How can a small helical protein grip a surface where lysine and arginine mingle with aspartates, histidines, exposed loop backbone and scattered hydrophobic side chains? Polar groups give up water when buried, so they need suitable partners in return. That is the problem posed by this site on a bacterial YdhG-like domain-containing protein.

Target sequence: MNIALFELDNSHDFDSEIEKWWDVKPRPLSALAKKWFQRIKRCAPDIKETIHDGFPAACIDTFPFAYVDCFKAHVNIGFYYGAFLTDPKKILIGTGKRMRHIKLTVNSKIEEELLENLIEESYEDLKNRLHKLSHANK

The starting design, a 70-residue minibinder that meets the target with two helices: PPLTPAERREARLERLEDQLDHYRDTEYDLLVALARVAEGSEDFEALMARLEENRRRKRVVLAELYRVAR

Predicted structure:
């Protein structure tokens, strides 16, 4: 049984490109976006970074679990498997099979602990999917 | 009552962002399907054509999102 996972091409070094990405976005939102992307990276020491559709995404190896995108008036924090996360306050946005996101502005009053818990769960969810994939293929 | 211009813009942004999520989910489903068929087969070529069209449509929506939200 194949377990289906998002996979991105990490054949290029994106670290310098991601730093330039923060520099070209409007300052108050770019700082917010960078803060949350750094929080996503703190889930584990070996998280890799790439660019997907023009935004930074965080991966275990080639497999993404979260991203941050930055616009003029808002920041999106997205989860590739957001539909499967524990979201009792219904803060995740989206109607697709898997992907969800949260929209932040400079004036957002979101509980940061709630968002941090979603971030940690999104990382653990992908770890579990990768573990199941390795065992299903045996 | 009718939506204000600002409310119409916000609704458009929400639709574009949701469309992008659907194209990304679909792109993923197509990539998984491609891994299950022989390269060069009729099914492979049909799936590749669907993947290319899905990516093309995604790029159009993505460009519109950045134009509206930029």
């Amino acid at each position: 049984m194949n377990i289906a996972l998002f996979e991105l091409d990490n054949s290029h070094d994106f670290d310098s490109e991601i730093e330039k990405w923060w520099d070209v976005k409007p300052r108050p939102l770019s700082a917010l976006a960078k803060k949350w992307f750094q929080r996503i990276k703190r889930c584990a020491p070996d998280i890799k970074e790439t660019i997907h559709d023009g935004f930074p995404a965080a991966c275990i190896d080639t497999f993404p679990f979260a991203y941050v995108d930055c616009f003029k008036a808002h920041v999106n924090i997205g989860f590739y498997y957001g539909a499967f996360l524990t979201d009792p306050k219904k803060i995740l946005i989206g109607t697709g099979k898997r992907m969800r996101h949260i929209k932040l502005t400079v004036n957002s009053k979101i509980e940061e602990e709630l968002l941090e818990n979603l971030i940690e769960e999104s990382y653990e969810d992908l770890k579990n999917r990768l573990h199941k994939l390795s065992h299903a293929n045996k | 009552p009718p939506l204000t211009p600002a409310e119409r813009r916000e609704a458009r942004l929400e639709r574009l962002e949701d469309q992008l999520d659907h194209y990304r989910d679909t792109e993923y489903d197509l990539l998984v399907a491609l891994a299950r068929v022989a390269e060069g087969s009729e099914d492979f070529e049909a799936l590749m054509a669907r993947l290319e069209e899905n990516r093309r449509r995604k790029r159009v929506v993505l460009a519109e999102l950045y134009r509206v939200a930029r």

All structures and binding effects here are model predictions, so experiments might show otherwise. Each trial mutates the baseline, meaning the best binder design so far.

What does D21T, in helix 1, do to target engagement?

Result: Engagement is predicted to weaken. Binder Asp21 rests against the target's Met99 and hydrogen bonds to its His101. Threonine keeps the methionine contact but loses the hydrogen bond, suggesting that a carboxylate suits this histidine better. A new salt bridge from binder Glu14 to target Lys103 does not make up the difference.

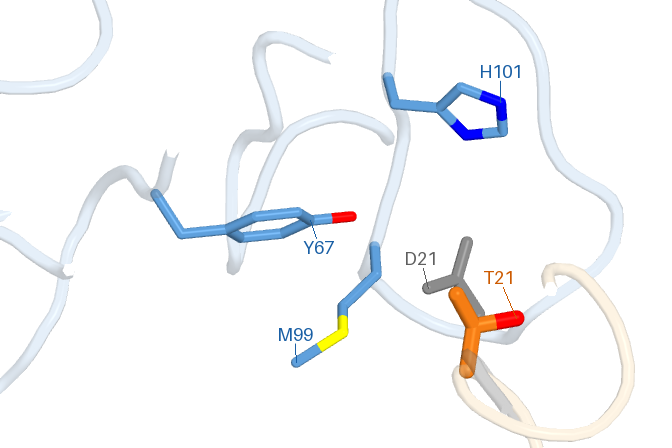
D21T beside target Tyr67, Met99 and His101, with the old side chain gray, the new one orange and target residues blue. Only one of the repeated predictions is pictured each time, with dashes for its possible hydrogen bonds; only those that persist from model to model count as bonds in the text.

I need a binder at least as good as the baseline. Does E17A, in helix 1, clear that bar?

Result: Yes, it is predicted to roughly match the baseline, though it is not adopted. Binder Glu17 hydrogen bonds to target His74 and Asn76 and pairs with target Lys103, whereas alanine only grazes target His101. New hydrogen bonds may compensate, from binder Glu14 to target His101 and from binder His22 to the backbone of target Thr95 and Gly96.

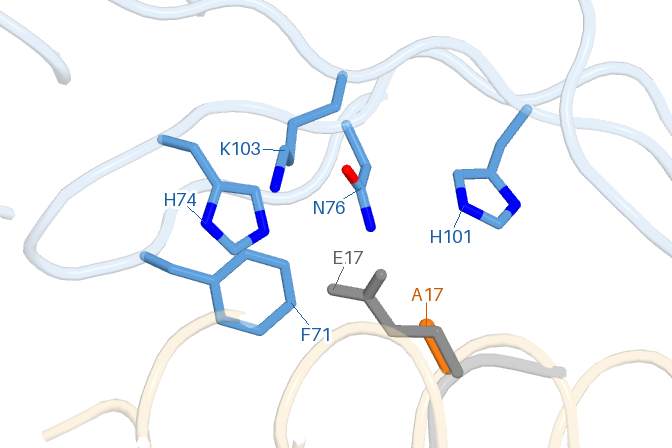
E17A with target His74, Asn76, His101 and Lys103.

Does R12E, in helix 1, weaken binding?

Result: No, predicted binding looks unaffected. Neither side chain holds a lasting contact with the target, which probably explains why reversing the charge matters so little. The binder keeps Arg12.

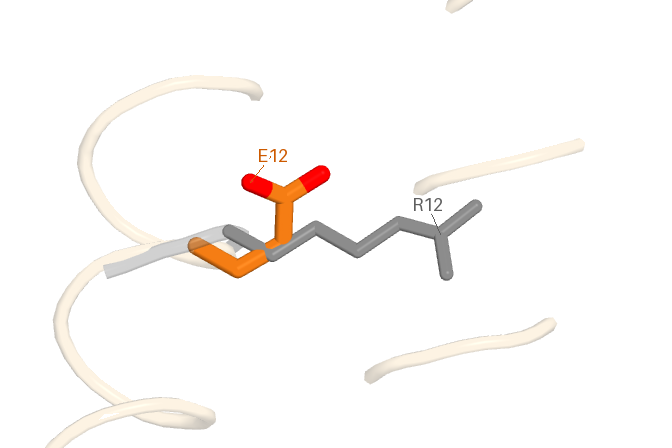
R12E, with no target residue near enough to draw.

Is R36M, in helix 1, a neutral change as far as binding goes?

Result: Yes, it is computed to be about neutral. Binder Arg36 only brushes target Asn2, while methionine settles against it. This peripheral contact apparently adds little, and the baseline stands.

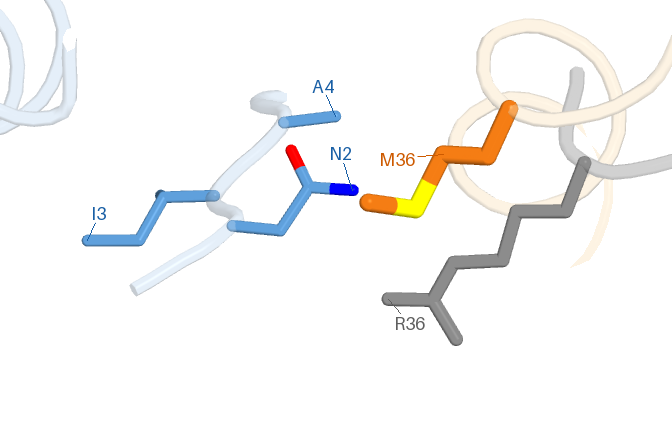
R36M with target Asn2, Ile3 and Ala4.

How does D25K, in helix 1, affect target engagement?

Result: Far weaker engagement is predicted. Binder Asp25 nestles against the target loop from Lys97 to Met99, hydrogen bonding to its backbone and forming a salt bridge with its Arg98. The lysine variant cannot be placed reliably, so its contacts are unknown. Repulsion from this positively charged loop is a likely cause, and Asp25 stays.

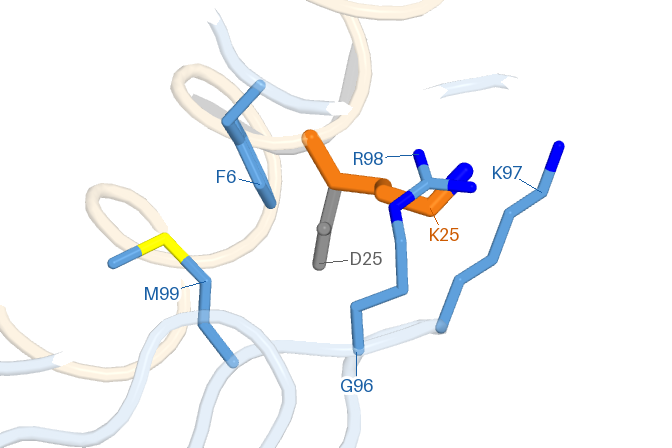
D25K laid onto the earlier design's pose, with target Lys97, Arg98 and Met99.

Is the D29W variant, altered in helix 1, at least as good a binder as the baseline?

Result: No, it is predicted to fall short. Binder Asp29 forms salt bridges with target Lys97 and Arg98, which tryptophan merely skims. Nearby, binder Asp25 also loses part of its hold on them. A large neutral ring seems a poor substitute for a complementary charge.

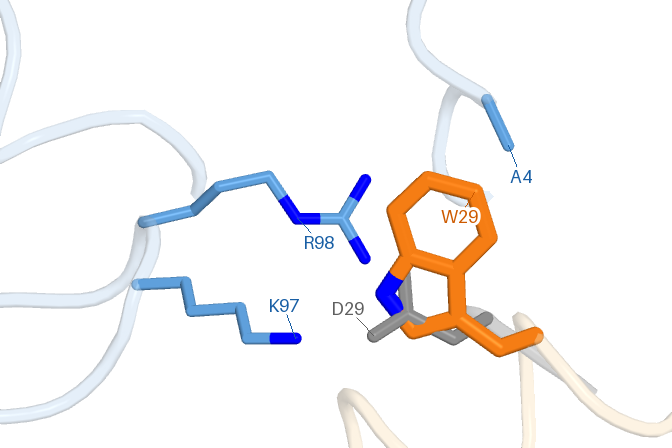
D29W with target Ala4, Lys97 and Arg98.

Does Y28V, in helix 1, weaken binding?

Result: No, it strengthens predicted binding. Binder Tyr28 lies against target Leu5, Phe6 and Arg98 and hydrogen bonds to the backbone of target Ala4. Valine gives up that bond but packs against all these residues, so a compact hydrophobic group may fit the patch better. Elsewhere, binder Glu14 gains a salt bridge to target Lys103, while binder Asp21 loses its hydrogen bond to target His101. Y28V joins the baseline.

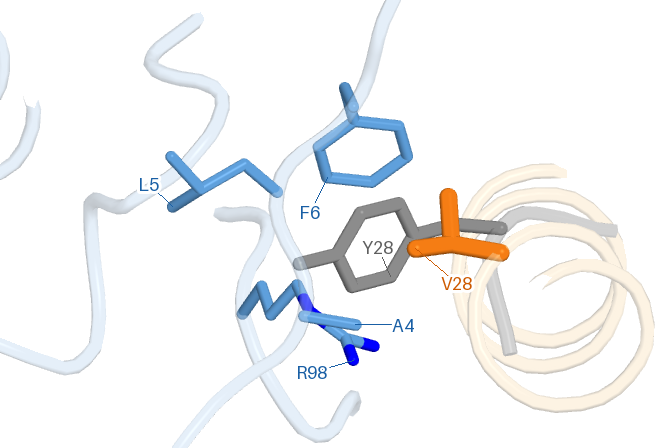
Y28V with target Ala4, Leu5, Phe6 and Arg98.

Is R36L, in helix 1, neutral for binding?

Result: No, it is predicted to be beneficial. Neither arginine nor leucine touches the target consistently here, so direct contacts do not explain the gain. Farther away, binder Tyr66 gains packing and a hydrogen bond with target Asp69, and binder Glu14 bonds to target His101, hinting at an indirect effect. The baseline becomes Y28V/R36L.

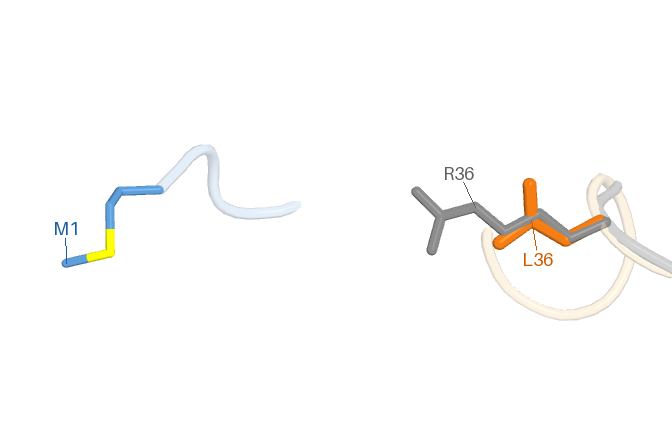
R36L with target Met1.

What consequence does H22E, in helix 1, have for target engagement?

Result: Weaker engagement is expected. Binder His22 lies against target Thr95 and Gly96, hydrogen bonding to the threonine's side chain and backbone. Glutamate retains only the side-chain bond, and binder Asp18 loses its own hold on that threonine. The histidine ring may help seat this loop, and it is retained.

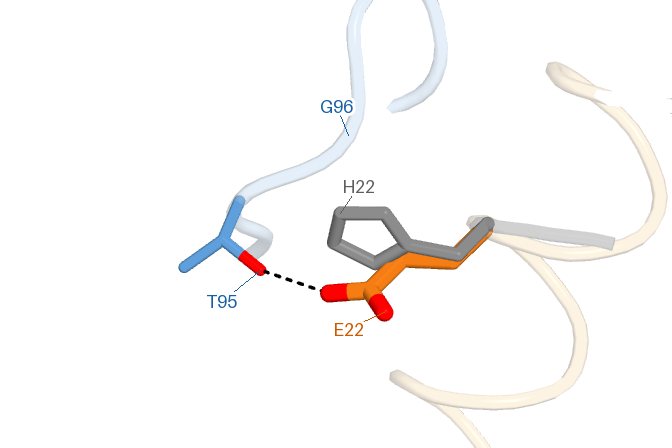
H22E with target Thr95 and Gly96.

I need binding no worse than the baseline's. Does L31K, in helix 1, meet that standard?

Result: No, it is predicted to fall far short. Binder Leu31 has no persistent target contact. Lysine reaches target Phe6 and the backbone of target Glu7, but the binder shifts, losing the links from its Glu14 to target His101 and its Tyr66 to target Asp69. The new contacts may pull it out of position, or leucine may support the binder's own fold.

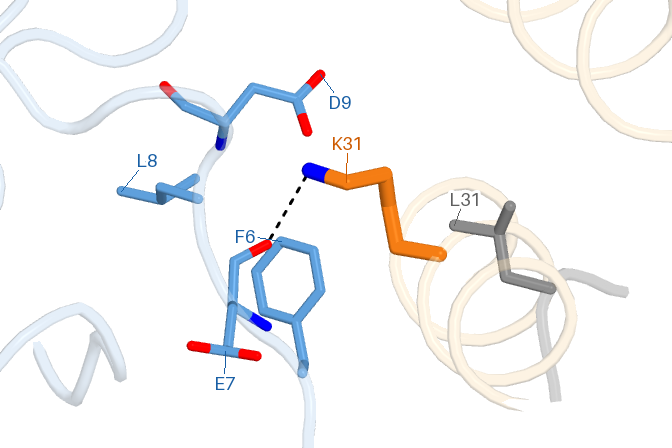
L31K with target Phe6, Glu7, Leu8 and Asp9.

Does E17A weaken binding when made on the Y28V/R36L baseline?

Result: Yes, predicted binding drops sharply. Alanine again removes the bonds to target His74, Asn76 and Lys103, leaving only a faint touch on the asparagine. This time binder Glu14 also loses its salt bridge to target Lys103, and binder Tyr66 its hydrogen bond to target Asp69. Some bonds that seemed to compensate earlier already exist in this baseline, perhaps leaving less to offset the loss.

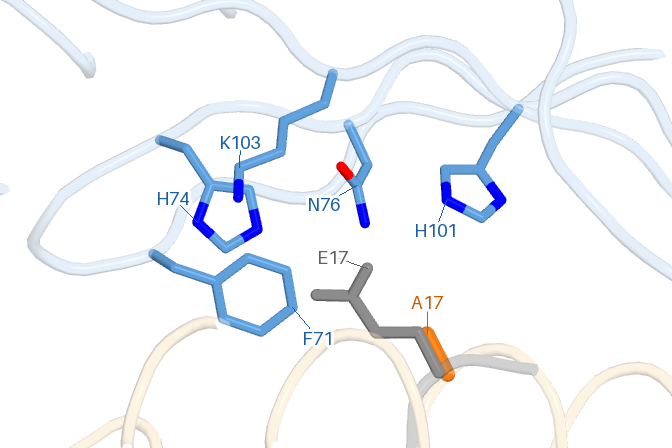
E17A with target Phe71, His74, Asn76 and Lys103.

Is D25S, in helix 1, a neutral mutation for binding?

Result: Yes, it is modelled as roughly neutral, and it is not carried forward. Serine touches target Met99 but gives up aspartate's bonds to the loop backbone and target Arg98. The binder repositions, with its Asp18 replacing its Glu17 as a partner for target Lys103. Taken with D25K, this suggests that the site can accommodate a small neutral residue far more easily than a long positive one.

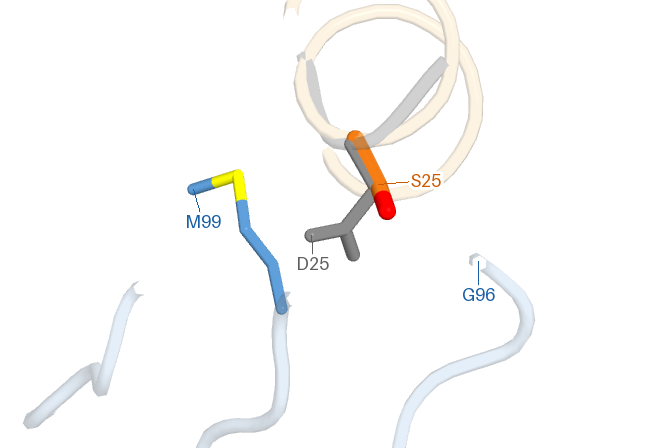
D25S with target Gly96 and Met99, the old binder laid onto the new pose.

How does target engagement respond to L13I, in helix 1?

Result: Essentially no change is predicted. Binder Leu13 makes no sustained target contact, and isoleucine only just reaches target His74 and Lys103. Moving the branch point of a side chain at the interface's edge seems to matter little, so Leu13 stays.

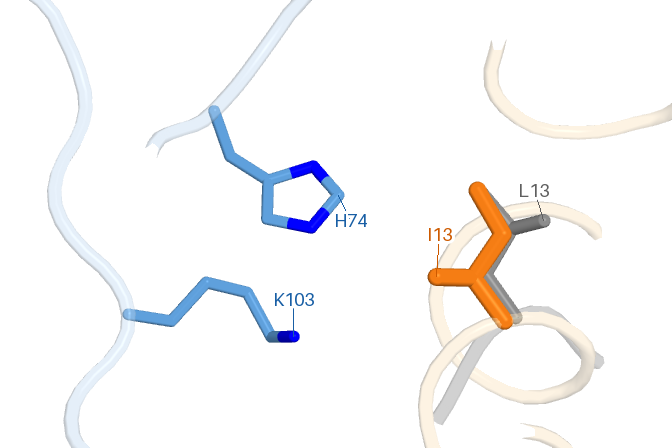
L13I with target His74 and Lys103.

Does the V60A variant, altered in helix 2, bind at least as well as the baseline?

Result: No, its computed binding falls short. Neither residue holds on to the target directly. However, binder Arg70 loses its bonds to target Gly54 and Asp69, and binder Tyr66 no longer rests against that aspartate. Valine's extra bulk may support the internal packing that positions the end of helix 2.

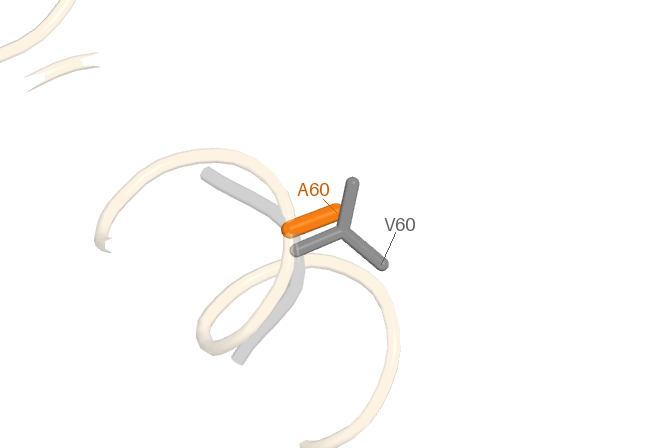
V60A, with no target residue close enough to show.

Does A69P, at the end of helix 2, weaken binding?

Result: Yes, the predicted loss is large. Binder Ala69 sits against target Phe71 and shares a backbone hydrogen bond with target Lys72. Proline keeps only a glancing contact with the lysine, and the binder shifts. Its ring constrains the backbone and leaves no amide hydrogen, which plausibly disrupts both the helix end and this pairing.

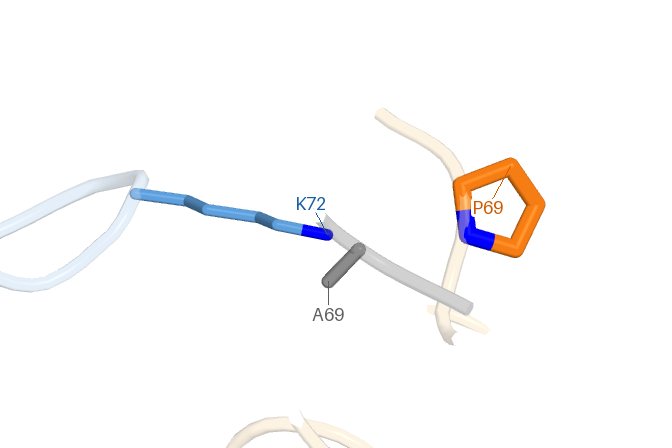
A69P with target Lys72, the old binder laid onto the new pose.

Is E10Y, in helix 1, neutral as far as binding goes?

Result: No, it is predicted to be strongly detrimental. Binder Glu10 only brushes target Lys103, while tyrosine leans on target Ala73. The binder moves, and its Glu17 loses bonds to target Asn76 and Lys103. Added bulk or lost negative charge may be responsible, but D25S tolerates a similar rearrangement, so the contacts do not fully explain the drop.

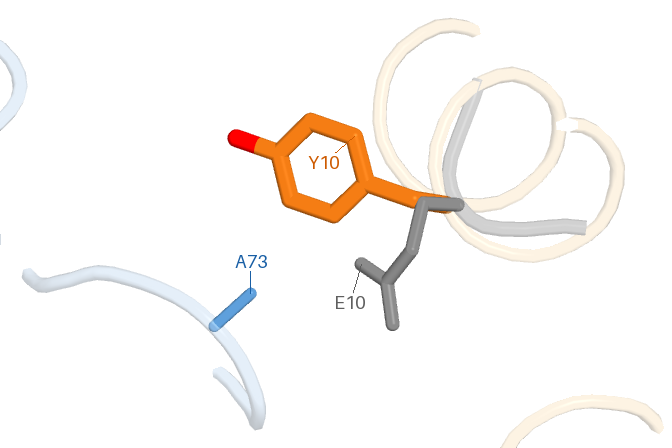
E10Y with target Ala73, the old binder laid onto the new pose.

The best design overall is Y28V/R36L, predicted to bind far better than the start, with a confidently modelled interface.

Final sequence: PPLTPAERREARLERLEDQLDHYRDTEVDLLVALALVAEGSEDFEALMARLEENRRRKRVVLAELYRVAR

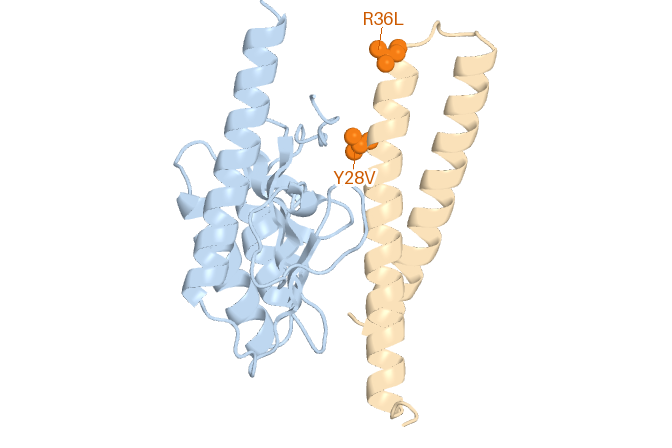
The final complex, with the target pale blue, the binder pale orange and the Y28V/R36L side chains as orange spheres.

The predictions favor a binder whose helix 1 presents an acidic, hydrogen-bonding face. Its Glu14, Glu17 and Asp21 serve the target strands bearing His74, Asn76, His101 and Lys103, while its Asp18 and His22 hold target Thr95. Target Lys97 and Arg98 favor an acid at binder position 29, with aspartate or serine accepted at 25. Compact, hydrophobic valine suits binder position 28, and leucine at 36 appears to help indirectly.

Across the rest of the modelled interface, binder Arg24 and Lys58 pair with target Asp53, and binder Tyr66 and Arg70 engage target Asp69. Binder Leu65, Tyr66 and Ala69 gather around target Phe71, with the alanine's backbone available to bond to target Lys72.

In the binder, the predictions disfavor lysine at 25 or 31, bulky aromatics at 10 or 29, threonine at 21, glutamate at 22, proline at 69, and trimming Val60 or, in the improved design, Glu17. They also favor rechecking a tolerated mutation whenever the baseline changes.